# Antibody substitutions against a Pseudomonas DUF600 protein

The target is a DUF600 family protein from Pseudomonas, possibly a single domain of it. The site spans two helical stretches, with neighboring loop and strand residues.

Target: MSTDQGIYQGLGEILSAIAPQQAQWVSVEVELSPTGDHAKLFYDYQTEGSEPQWFVPEPARVDHDIRLLLIKLRAYFAGNNLFEQGKPWTRCMIKLDLQTGKFAADFKYE

Starting antibody Fv: VH: QVQLVQSGAEVKKPGASVKVSCKASGYTDNNYFINWVRQATGQGLEWMGWMNLRGPVPGYAQKFQGRVTMTRNTSISTAYMELSSLRSEDTAVYYCARIPDPYFPPDDDESSVWGQGTTVTVSS VL: QSVLTQPPSVSAAPGQKVTISCSGSSSNIDGYGVYWYQQLPGTAPKLLIYSNDQRPSGIPDRFSGSKSGTSATLGITGLQTGDEADYYCGTWGLNIVINYVFGGGTKLTVL

A model of the two together, with the target as the first chain:
């Protein structure tokens, strides 16, 4: 397994590939189950001059691929003792700025 | 119709770099990826990476990670692939191509358009 | 080497039928659409089949595709001498990052 940098690269590639036309940024918030066997995914984007909008990528493969990468990321956190207070995060918010390529990830714990 | 026209043949020495251009015409939106594929004489097709013309996130095949850079100039509808630290094994025809998107394949003939190819020869 | 396995060659007489197999894995063919390309000598590849079994405009219905699990098949009926070419399967895959993979290619000879 590569470093967490490779996982963030893969997440950024997926977000870039699904981004709606003219989006300035695209994001996904993921509620990942304790085993990672299912997830709830919420996607948002914004075009210039408009308020943020939600969207749903049509192919189920998008949700599947993001879930698989987040399983790997949570395993990376476990293997490197990165969890706050020893508890796995349950939610992840990932945002890609399509103008700059800036990538952000935010993790929420119970 | 989308057309992809590539720069001309290159002859390079080992250790040099090469930069191949791919000019696109007929694009109606920027939601297409430009892929780079190479083929050595008598060999199969080898994918090198891709870049979305709308976004700044290229993806590279692991074999070329650290040696390849894919860029674009959207004002002239041109994509570039630069391969550094050339070896004789890099001798090939290099294609730019629009390969169907992994998630949202288009429904029309423009889903797969290939440039004419650029022969790069690396010899001492 | 090639992540997708194809036979190196196939042959048949004009008017006959051939099939070309493409064997992959759960990380590629099983989860993504399969594409087939024809490459005539000295030319760039040309798309024959996309999304497993769909034909682009201008591709005759004697070319067909199918997918089952981690395997895909290109079928060609009514073989013509102009069908002599190399044929490649291709698909997307995910490991840590998204990548495209090609089969090793199959040389079709029409005897």
């Amino acid at each position: 397994m590569s470093t967490d940098q490779g996982i963030y690269q893969g997440l950024g590639e997926i977000l870039s590939a699904i981004a709606p036309q003219q989006a300035q940024w695209v994001s996904v918030e993921v509620e990942l189950s304790p085993t990672g066997d299912h997830a709830k995914l919420f996607y948002d984007y914004q075009t210039e001059g408009s308020e943020p909008q939600w969207f749903v990528p049509e192919p189920a493969r998008v949700d599947h691929d993001i879930r698989l990468l987040l399983i790997k990321l949570r395993a990376y956190f476990a293997g490197n003792n990165l969890f706050e207070q020893g508890k796995p995060w349950t939610r992840c918010m990932i945002k890609l700025d399509l103008q700059t390529g800036k990538f952000a990830a935010d993790f929420k714990y119970e | 119709q989308v057309q992809l026209v590539q720069s001309g043949a290159e002859v390079k020495k080992p250790g040099a770099s090469v930069k191949v251009s791919c000019k696109a015409s007929g694009y109606t939106d920027n939601n297409y990826f430009i892929n780079w594929v190479r083929q050595a004489t008598g060999q199969g097709l080898e994918w090198m990476g891709w870049m979305n013309l709308r976004g700044p996130v290229p993806g590279y095949a692991q074999k070329f990670q650290g040696r390849v850079t894919m860029t674009r100039n959207t004002s002239i509808s041109t994509a570039y692939m630069e391969l550094s630290s050339l070896r004789s094994e890099d001798t090939a025809v290099y294609y730019c191509a629009r390969i169907p998107d992994p998630y949202f394949p288009p429904d029309d003939d423009e889903s797969s358009v290939w440039g004419q190819g650029t022969t790069v020869t690396v010899s001492s | 080497q090639s992540v997708l396995t194809q036979p190196p060659s196939v042959s048949a007489a004009p008017g006959q039928k051939v099939t070309i197999s493409c064997s992959g894995s759960s990380s590629n063919i099983d989860g993504y659409g399969v594409y087939w390309y024809q490459q005539l000598p000295g030319t760039a590849p040309k798309l024959l089949i996309y999304s497993n079994d769909q034909r682009p405009s201008g591709i005759p219905d004697r070319f067909s595709g199918s997918k089952s699990g981690t395997s895909a098949t290109l079928g060609i009926t009514g073989l013509q001498t102009g069908d002599e070419a190399d044929y490649y399967c291709g698909t997307w895959g995910l490991n840590i990052v998204i990548n495209y993979v090609f089969g090793g290619g199959t040389k079709l000879t029409v005897l």

Numbering is sequential along each chain. Every structure and change in binding described here comes from computation, not measurement. Each variant is built on and compared with the reference, the best design so far, initially the starting Fv.

## Variant 1: heavy Gly59Arg and Phe104Met

Heavy Gly59Arg with Phe104Met is predicted to diminish binding greatly. In the reference, Gly59 in CDR-H2 grazes target Gln9 and Glu13, while Phe104 in CDR-H3 rests on target Ile18 and Pro59. The variant cannot be placed reliably, so contacts do not show which substitution is responsible.

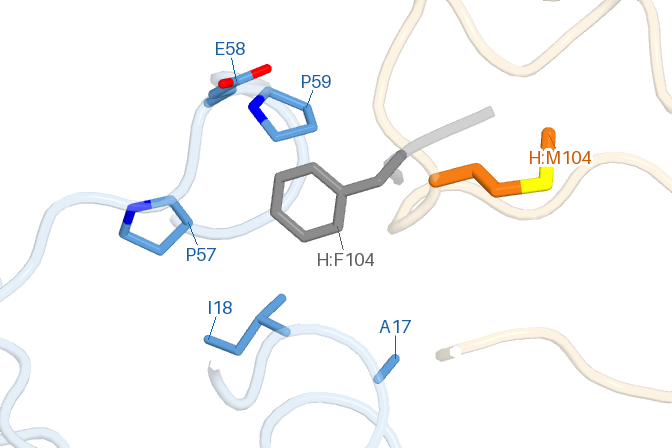
Heavy Phe104Met near target Ile18 and Pro59, with the old side chain gray, the new one orange and target residues blue. Throughout, dashed lines are the polar contacts of just the one model drawn; only those that persist from model to model count as bonds in the text.

## Variant 2: heavy Arg54Thr and light Ile96Trp

Heavy Arg54Thr with light Ile96Trp underperforms badly in silico. In CDR-H2, Thr54 replaces arginine's glancing contacts with a hydrogen bond to the target Ser16 backbone. In CDR-L3, Trp96 keeps target Ile7 and Lys72 but trades Gly6 for Thr3. Heavy Tyr103 loses target Ile18. The bulky indole may shift the interface, though its effect is not isolated.

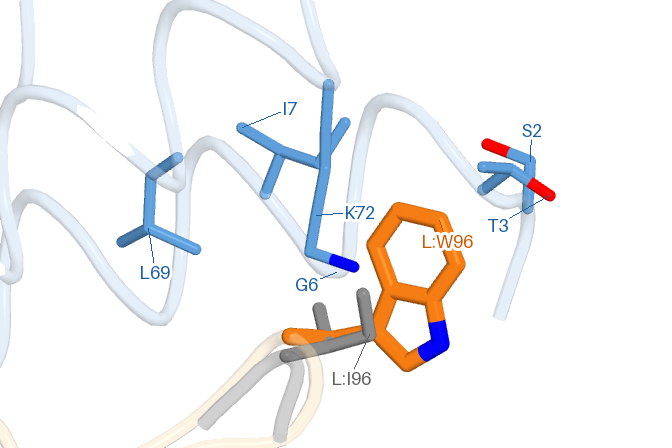
Light Ile96Trp beside target Thr3, Gly6, Ile7 and Lys72.

## Variant 3: heavy Pro56Gln and Tyr103Phe

The calculation strongly disfavors heavy Pro56Gln with Tyr103Phe. In the reference, Pro56 in CDR-H2 lies against target Leu98, Thr100 and Gly101. Tyr103 in CDR-H3 nestles among target Ile14, Ala17, Ile18, Arg61, Val62 and Asp65, hydrogen-bonding to the last. No dependable complex emerges; losing either proline's rigidity or tyrosine's hydroxyl could matter.

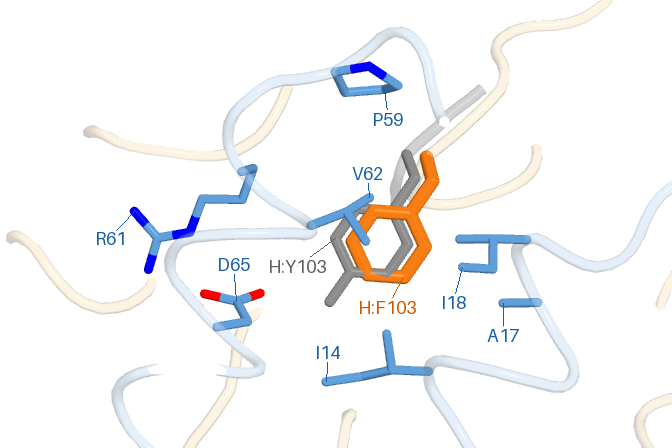
Heavy Tyr103Phe among target Ile14, Ile18, Arg61 and Asp65.

## Variant 4: heavy Arg54Lys and Gly55Ser

Heavy Arg54Lys with Gly55Ser is predicted to boost binding, and both enter the reference. Where Arg54 only skims the target, Lys54 hydrogen-bonds to the backbone of target Ser16, Ala17 and Ala19. Its ammonium group plausibly suits the carbonyls exposed at this helix end. Ser55 just brushes target Ser16 and Leu98 but may also contribute.

Elsewhere, heavy Asn31 gains a hydrogen bond to target Gln21 and heavy Trp50 meets target Glu13, while heavy Pro58 loses its backbone bond to target Gln9.

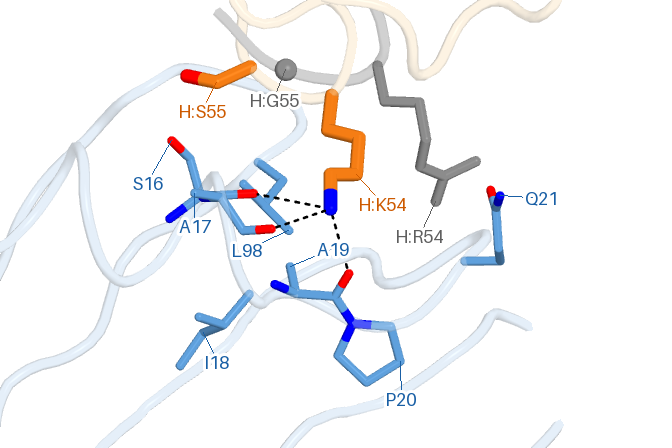
Heavy Arg54Lys and Gly55Ser near target Ser16, Ala17, Ala19 and Leu98.

## Variant 5: light Ile96Phe and Ile98Asn

Light Ile96Phe with Ile98Asn is expected to reduce affinity sharply. In the reference CDR-L3, Ile96 covers target Gly6 and Ile7, while Ile98 contacts target Glu13 and Ile14 and bonds to Glu13 through its own backbone. The variant's placement is uncertain. Added bulk at 96 or polarity at 98 may spoil the fit against the helix.

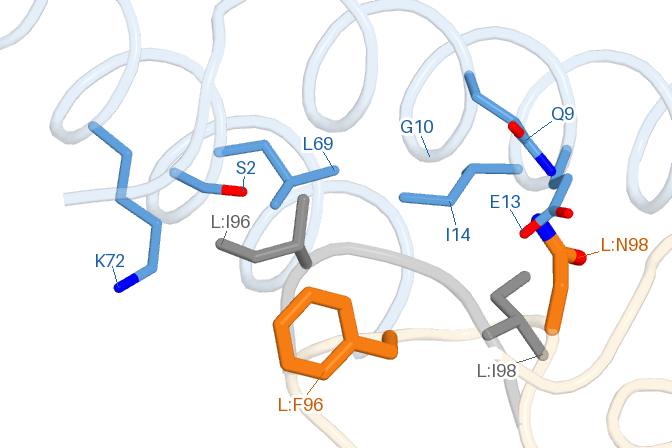
Light Ile96Phe and Ile98Asn, overlaid on the reference pose, near target Glu13, Ile14 and Lys72.

## Variant 6: heavy Val57Leu

Heavy Val57Leu leaves predicted binding about the same and is not kept. Val57 in CDR-H2 touches target Gly101, whereas leucine finds no lasting partner, suggesting that this contact contributes little.

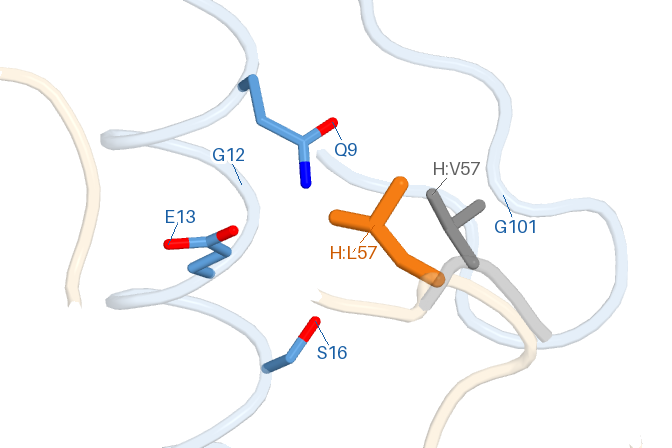
Heavy Val57Leu near target Glu13, Ser16 and Gly101.

## Variant 7: heavy Pro58Thr

Heavy Pro58Thr outperforms the reference in silico and is carried forward. Proline only grazes target Gln9, and threonine restores the backbone hydrogen bond there. Heavy Asn30 and Ser55 gain bonds to target Gln21 and Ser16, respectively, while heavy Lys54 settles against target Ala19 and releases Ser16. Removing the proline ring may let CDR-H2 seat more comfortably.

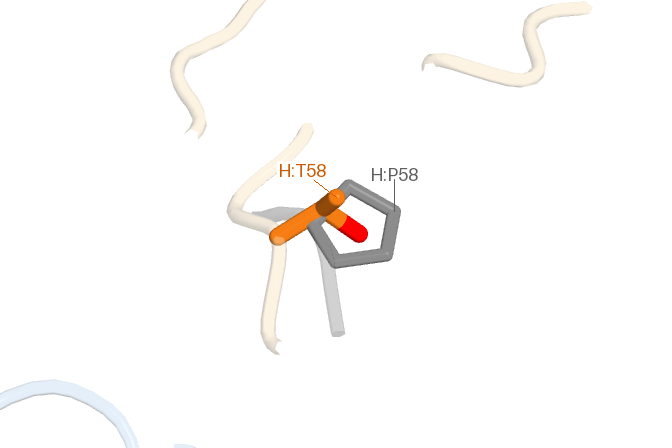
Heavy Pro58Thr, with no target residue near enough to be drawn.

## Variant 8: heavy Asn52Gly and Tyr103Arg

Heavy Asn52Gly with Tyr103Arg is heavily disfavored by the calculation. In the reference, Asn52 in CDR-H2 hydrogen-bonds to the backbone and side chain of target Ser16. Glycine removes that amide, and arginine would bring positive charge into tyrosine's largely nonpolar niche beside target Arg61. Without a trustworthy pose, both explanations remain inferences.

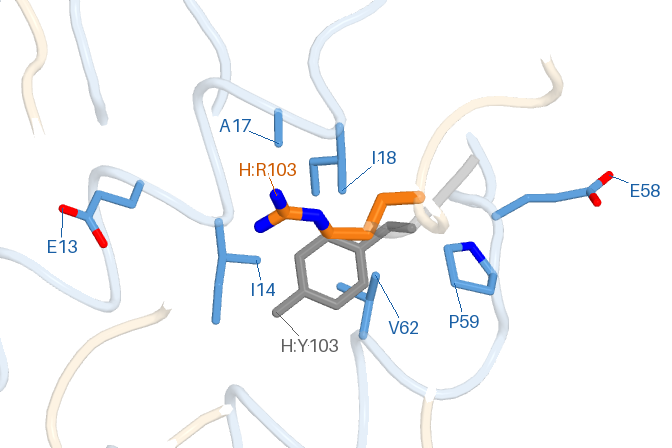
Heavy Tyr103Arg near target Ile14, Ala17, Ile18 and Val62.

## Variant 9: heavy Phe33Tyr and Lys54Asp

Together, heavy Phe33Tyr and Lys54Asp are predicted to diminish binding severely. Either ring at 33 in CDR-H1 contacts target Ala17, but Asp54 loses lysine's bonds to the target Ala17 and Ala19 backbone. Heavy Asn52 also loses its bond to the target Ser16 backbone. A carboxylate facing carbonyl oxygens is a likely cause, although Tyr33 may share responsibility.

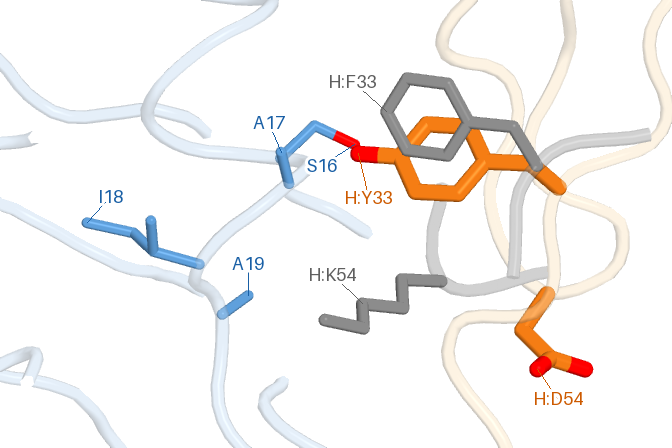
Heavy Lys54Asp and Phe33Tyr beside target Ser16 through Ala19.

## Variant 10: heavy Asn30Asp

Heavy Asn30Asp underperforms in silico. This CDR-H1 residue keeps a hydrogen bond to target Gln21 but no longer packs against it, and heavy Asn52 and Lys54 lose their bonds to the target backbone. The added charge appears to unsettle the neighboring loop, by a route the contacts do not reveal.

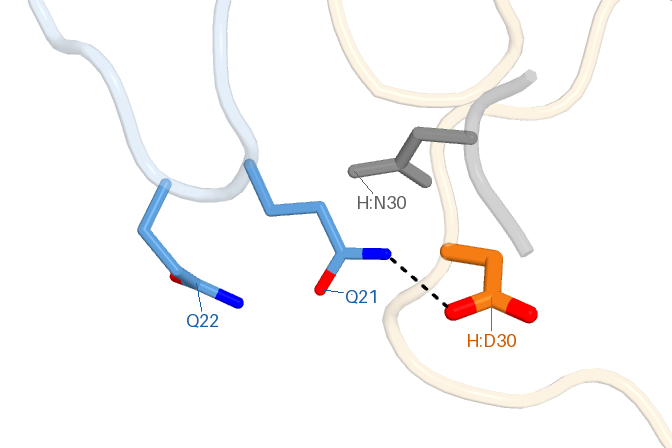
Heavy Asn30Asp beside target Gln21 and Gln22.

## Variant 11: heavy Pro56Gly and Asp101Ser

Heavy Pro56Gly with Asp101Ser is expected to reduce affinity greatly. Glycine gives up proline's contact with target Gln99, Thr100 and Gly101, while heavy position 101 in CDR-H3 stays marginal to target Ala17. Heavy Asn30, Asn52 and Lys54 also lose hydrogen bonds. A floppier CDR-H2 is a plausible but unproven cause.

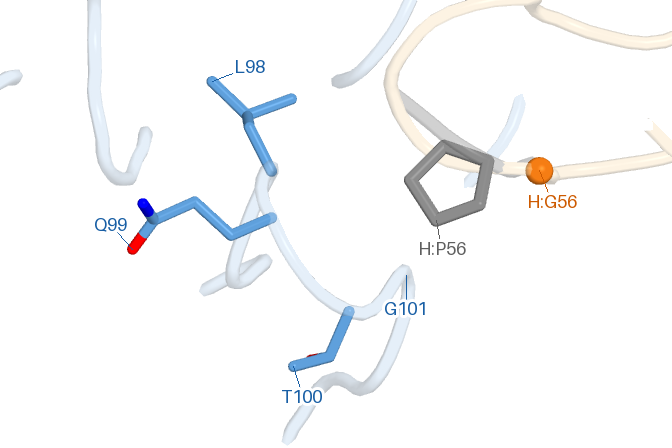
Heavy Pro56Gly opposite target Leu98 through Gly101.

## Variant 12: heavy Gly59Arg and light Val97Thr

Heavy Gly59Arg with light Val97Thr is favored by the calculation, and both join the reference. Arg59 lies against target Glu13, which glycine hardly reaches, plausibly adding charge attraction. Thr97 in CDR-L3 retains valine's contacts with target Gln9 and Glu13, and its hydroxyl may suit these polar neighbors.

Neither substitution is tested alone. Arg59 also appears in variant 1, so that loss probably reflects heavy Phe104Met or the earlier CDR-H2 sequence.

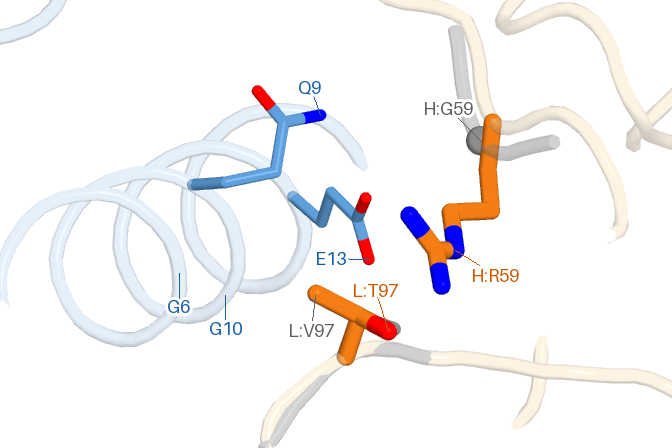
Light Val97Thr and heavy Gly59Arg near target Gln9 and Glu13.

## Variant 13: heavy Tyr103Leu

On its own, heavy Tyr103Leu is predicted to diminish binding drastically. No convincing bound arrangement remains. Tyrosine bridges both helical stretches and bonds to target Asp65; leucine is shorter and has no hydroxyl, so hydrophobicity alone seems insufficient.

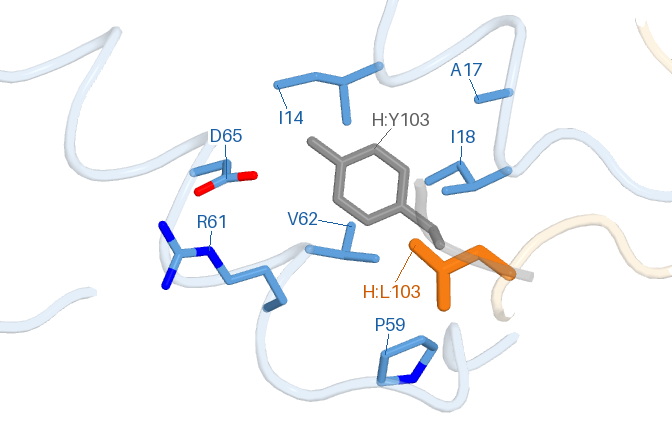
Heavy Tyr103Leu, overlaid on the reference pose, among target Ile14, Ile18 and Asp65.

## Variant 14: heavy Asn52Gln and Tyr103Gln

Heavy Asn52Gln with Tyr103Gln underperforms by a wide margin in silico, and its binding geometry is unresolved. Gln52 may be too long to reproduce asparagine's bond to the target Ser16 backbone. Gln103 can form hydrogen bonds but lacks the ring that lies among target Ile14, Ile18 and Val62.

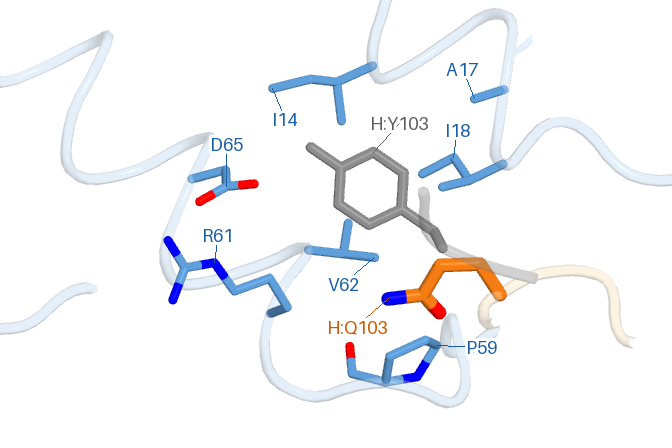
Heavy Tyr103Gln, overlaid on the reference pose, near target Ile18, Val62 and Asp65.

## Variant 15: light Leu94Ile and Ile96Leu

Light Leu94Ile with Ile96Leu is roughly neutral in the calculation, so the reference stands. Either isomer at 94 in CDR-L3 contacts target Asp65, and Leu96 keeps target Gly6 while exchanging Ile7 for Lys72. These positions seem to tolerate aliphatic side chains of similar size.

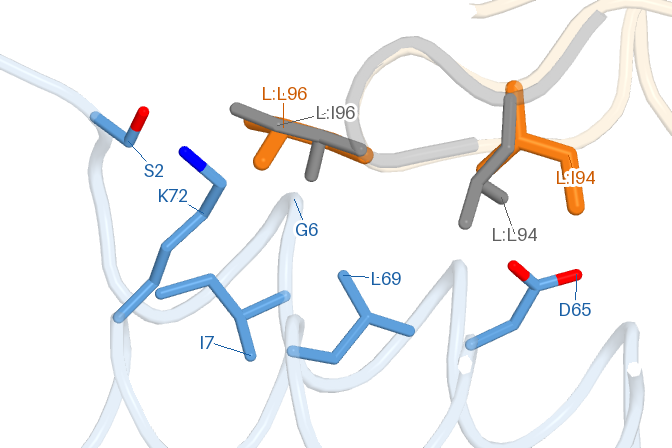
Light Ile96Leu and Leu94Ile near target Gly6, Ile7, Asp65 and Lys72.

## Variant 16: heavy Asn52Pro and light Thr97Lys

With heavy Asn52Pro and light Thr97Lys, affinity is expected to fall steeply. The complex is too uncertain to read new contacts. Proline removes the amide that engages target Ser16 and may distort CDR-H2. Lysine could crowd threonine's place against target Gln9 and Glu13, despite its complementary charge.

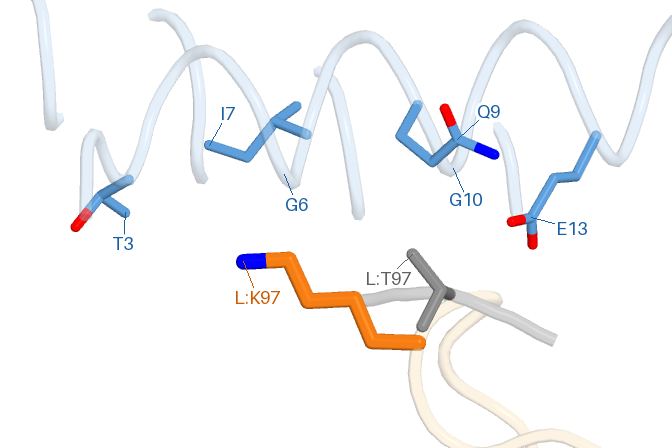
Light Thr97Lys, overlaid on the reference pose, beside target Gln9, Gly10 and Glu13.

## Variant 17: heavy Tyr103Ile and light Tyr32Glu

Heavy Tyr103Ile with light Tyr32Glu is strongly disfavored by the calculation. In the reference, light Tyr32 in CDR-L1, like heavy Tyr103, leans on target Arg61 and hydrogen-bonds to target Asp65. The variant has no reliable placement. Both rings and hydroxyls are gone, and glutamate may repel Asp65.

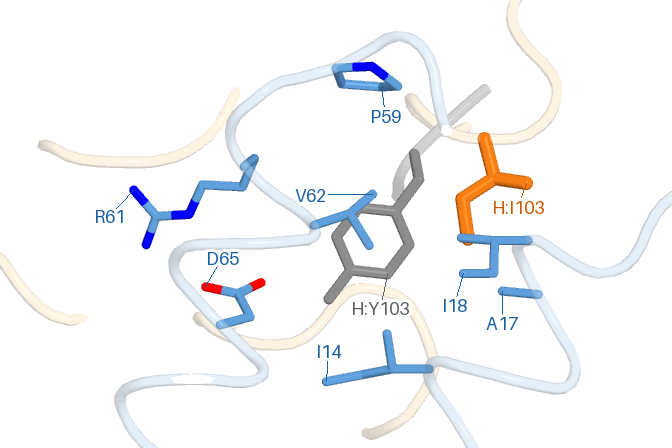
Heavy Tyr103Ile, overlaid on the reference pose, among target Ile14, Arg61 and Asp65.

## The final design and what the target favors

The best design is variant 12, carrying heavy Arg54Lys, Gly55Ser, Pro58Thr and Gly59Arg with light Val97Thr. It far outperforms the starting Fv in silico, and its interface is modelled with confidence.

Final Fv: VH: QVQLVQSGAEVKKPGASVKVSCKASGYTDNNYFINWVRQATGQGLEWMGWMNLKSPVTRYAQKFQGRVTMTRNTSISTAYMELSSLRSEDTAVYYCARIPDPYFPPDDDESSVWGQGTTVTVSS VL: QSVLTQPPSVSAAPGQKVTISCSGSSSNIDGYGVYWYQQLPGTAPKLLIYSNDQRPSGIPDRFSGSKSGTSATLGITGLQTGDEADYYCGTWGLNITINYVFGGGTKLTVL

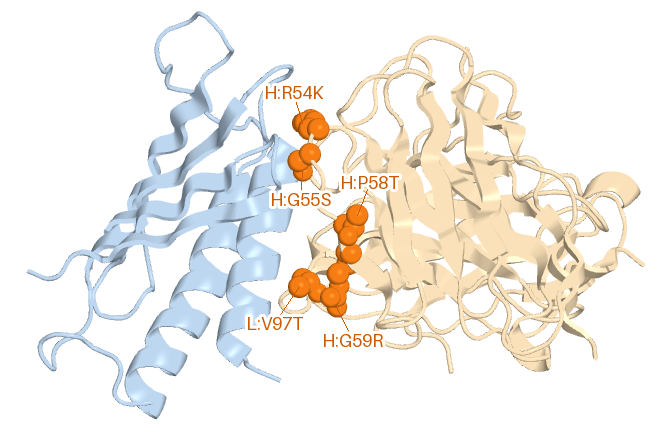
The final complex, with the target pale blue, the binder pale orange and side chains that differ from the start as orange spheres.

The predictions favor tyrosine at heavy 103, with its ring between the target helices and a hydrogen bond to target Asp65, which light Tyr32 also engages. Every variant replacing it fares far worse, although only leucine is tested alone.

Around target Ser16 to Gln21, they favor hydrogen-bond donors: asparagine at heavy 30 and 52, and lysine at heavy 54 alongside Ser55. Heavy Pro56 supplies a rigid contact with target Gln99 to Gly101. Target Gln9 and Glu13 are best met by heavy Thr58 and the pairing of heavy Arg59 with light Thr97, while light 94, 96 and 98 suit medium-sized aliphatic side chains.

The calculations argue against acidic residues at heavy 30 or 54, aromatic bulk at light 96, and replacing heavy Asn52, Pro56 or Tyr103. Except at heavy 30 and 103, these cautions rest on paired substitutions and are less certain.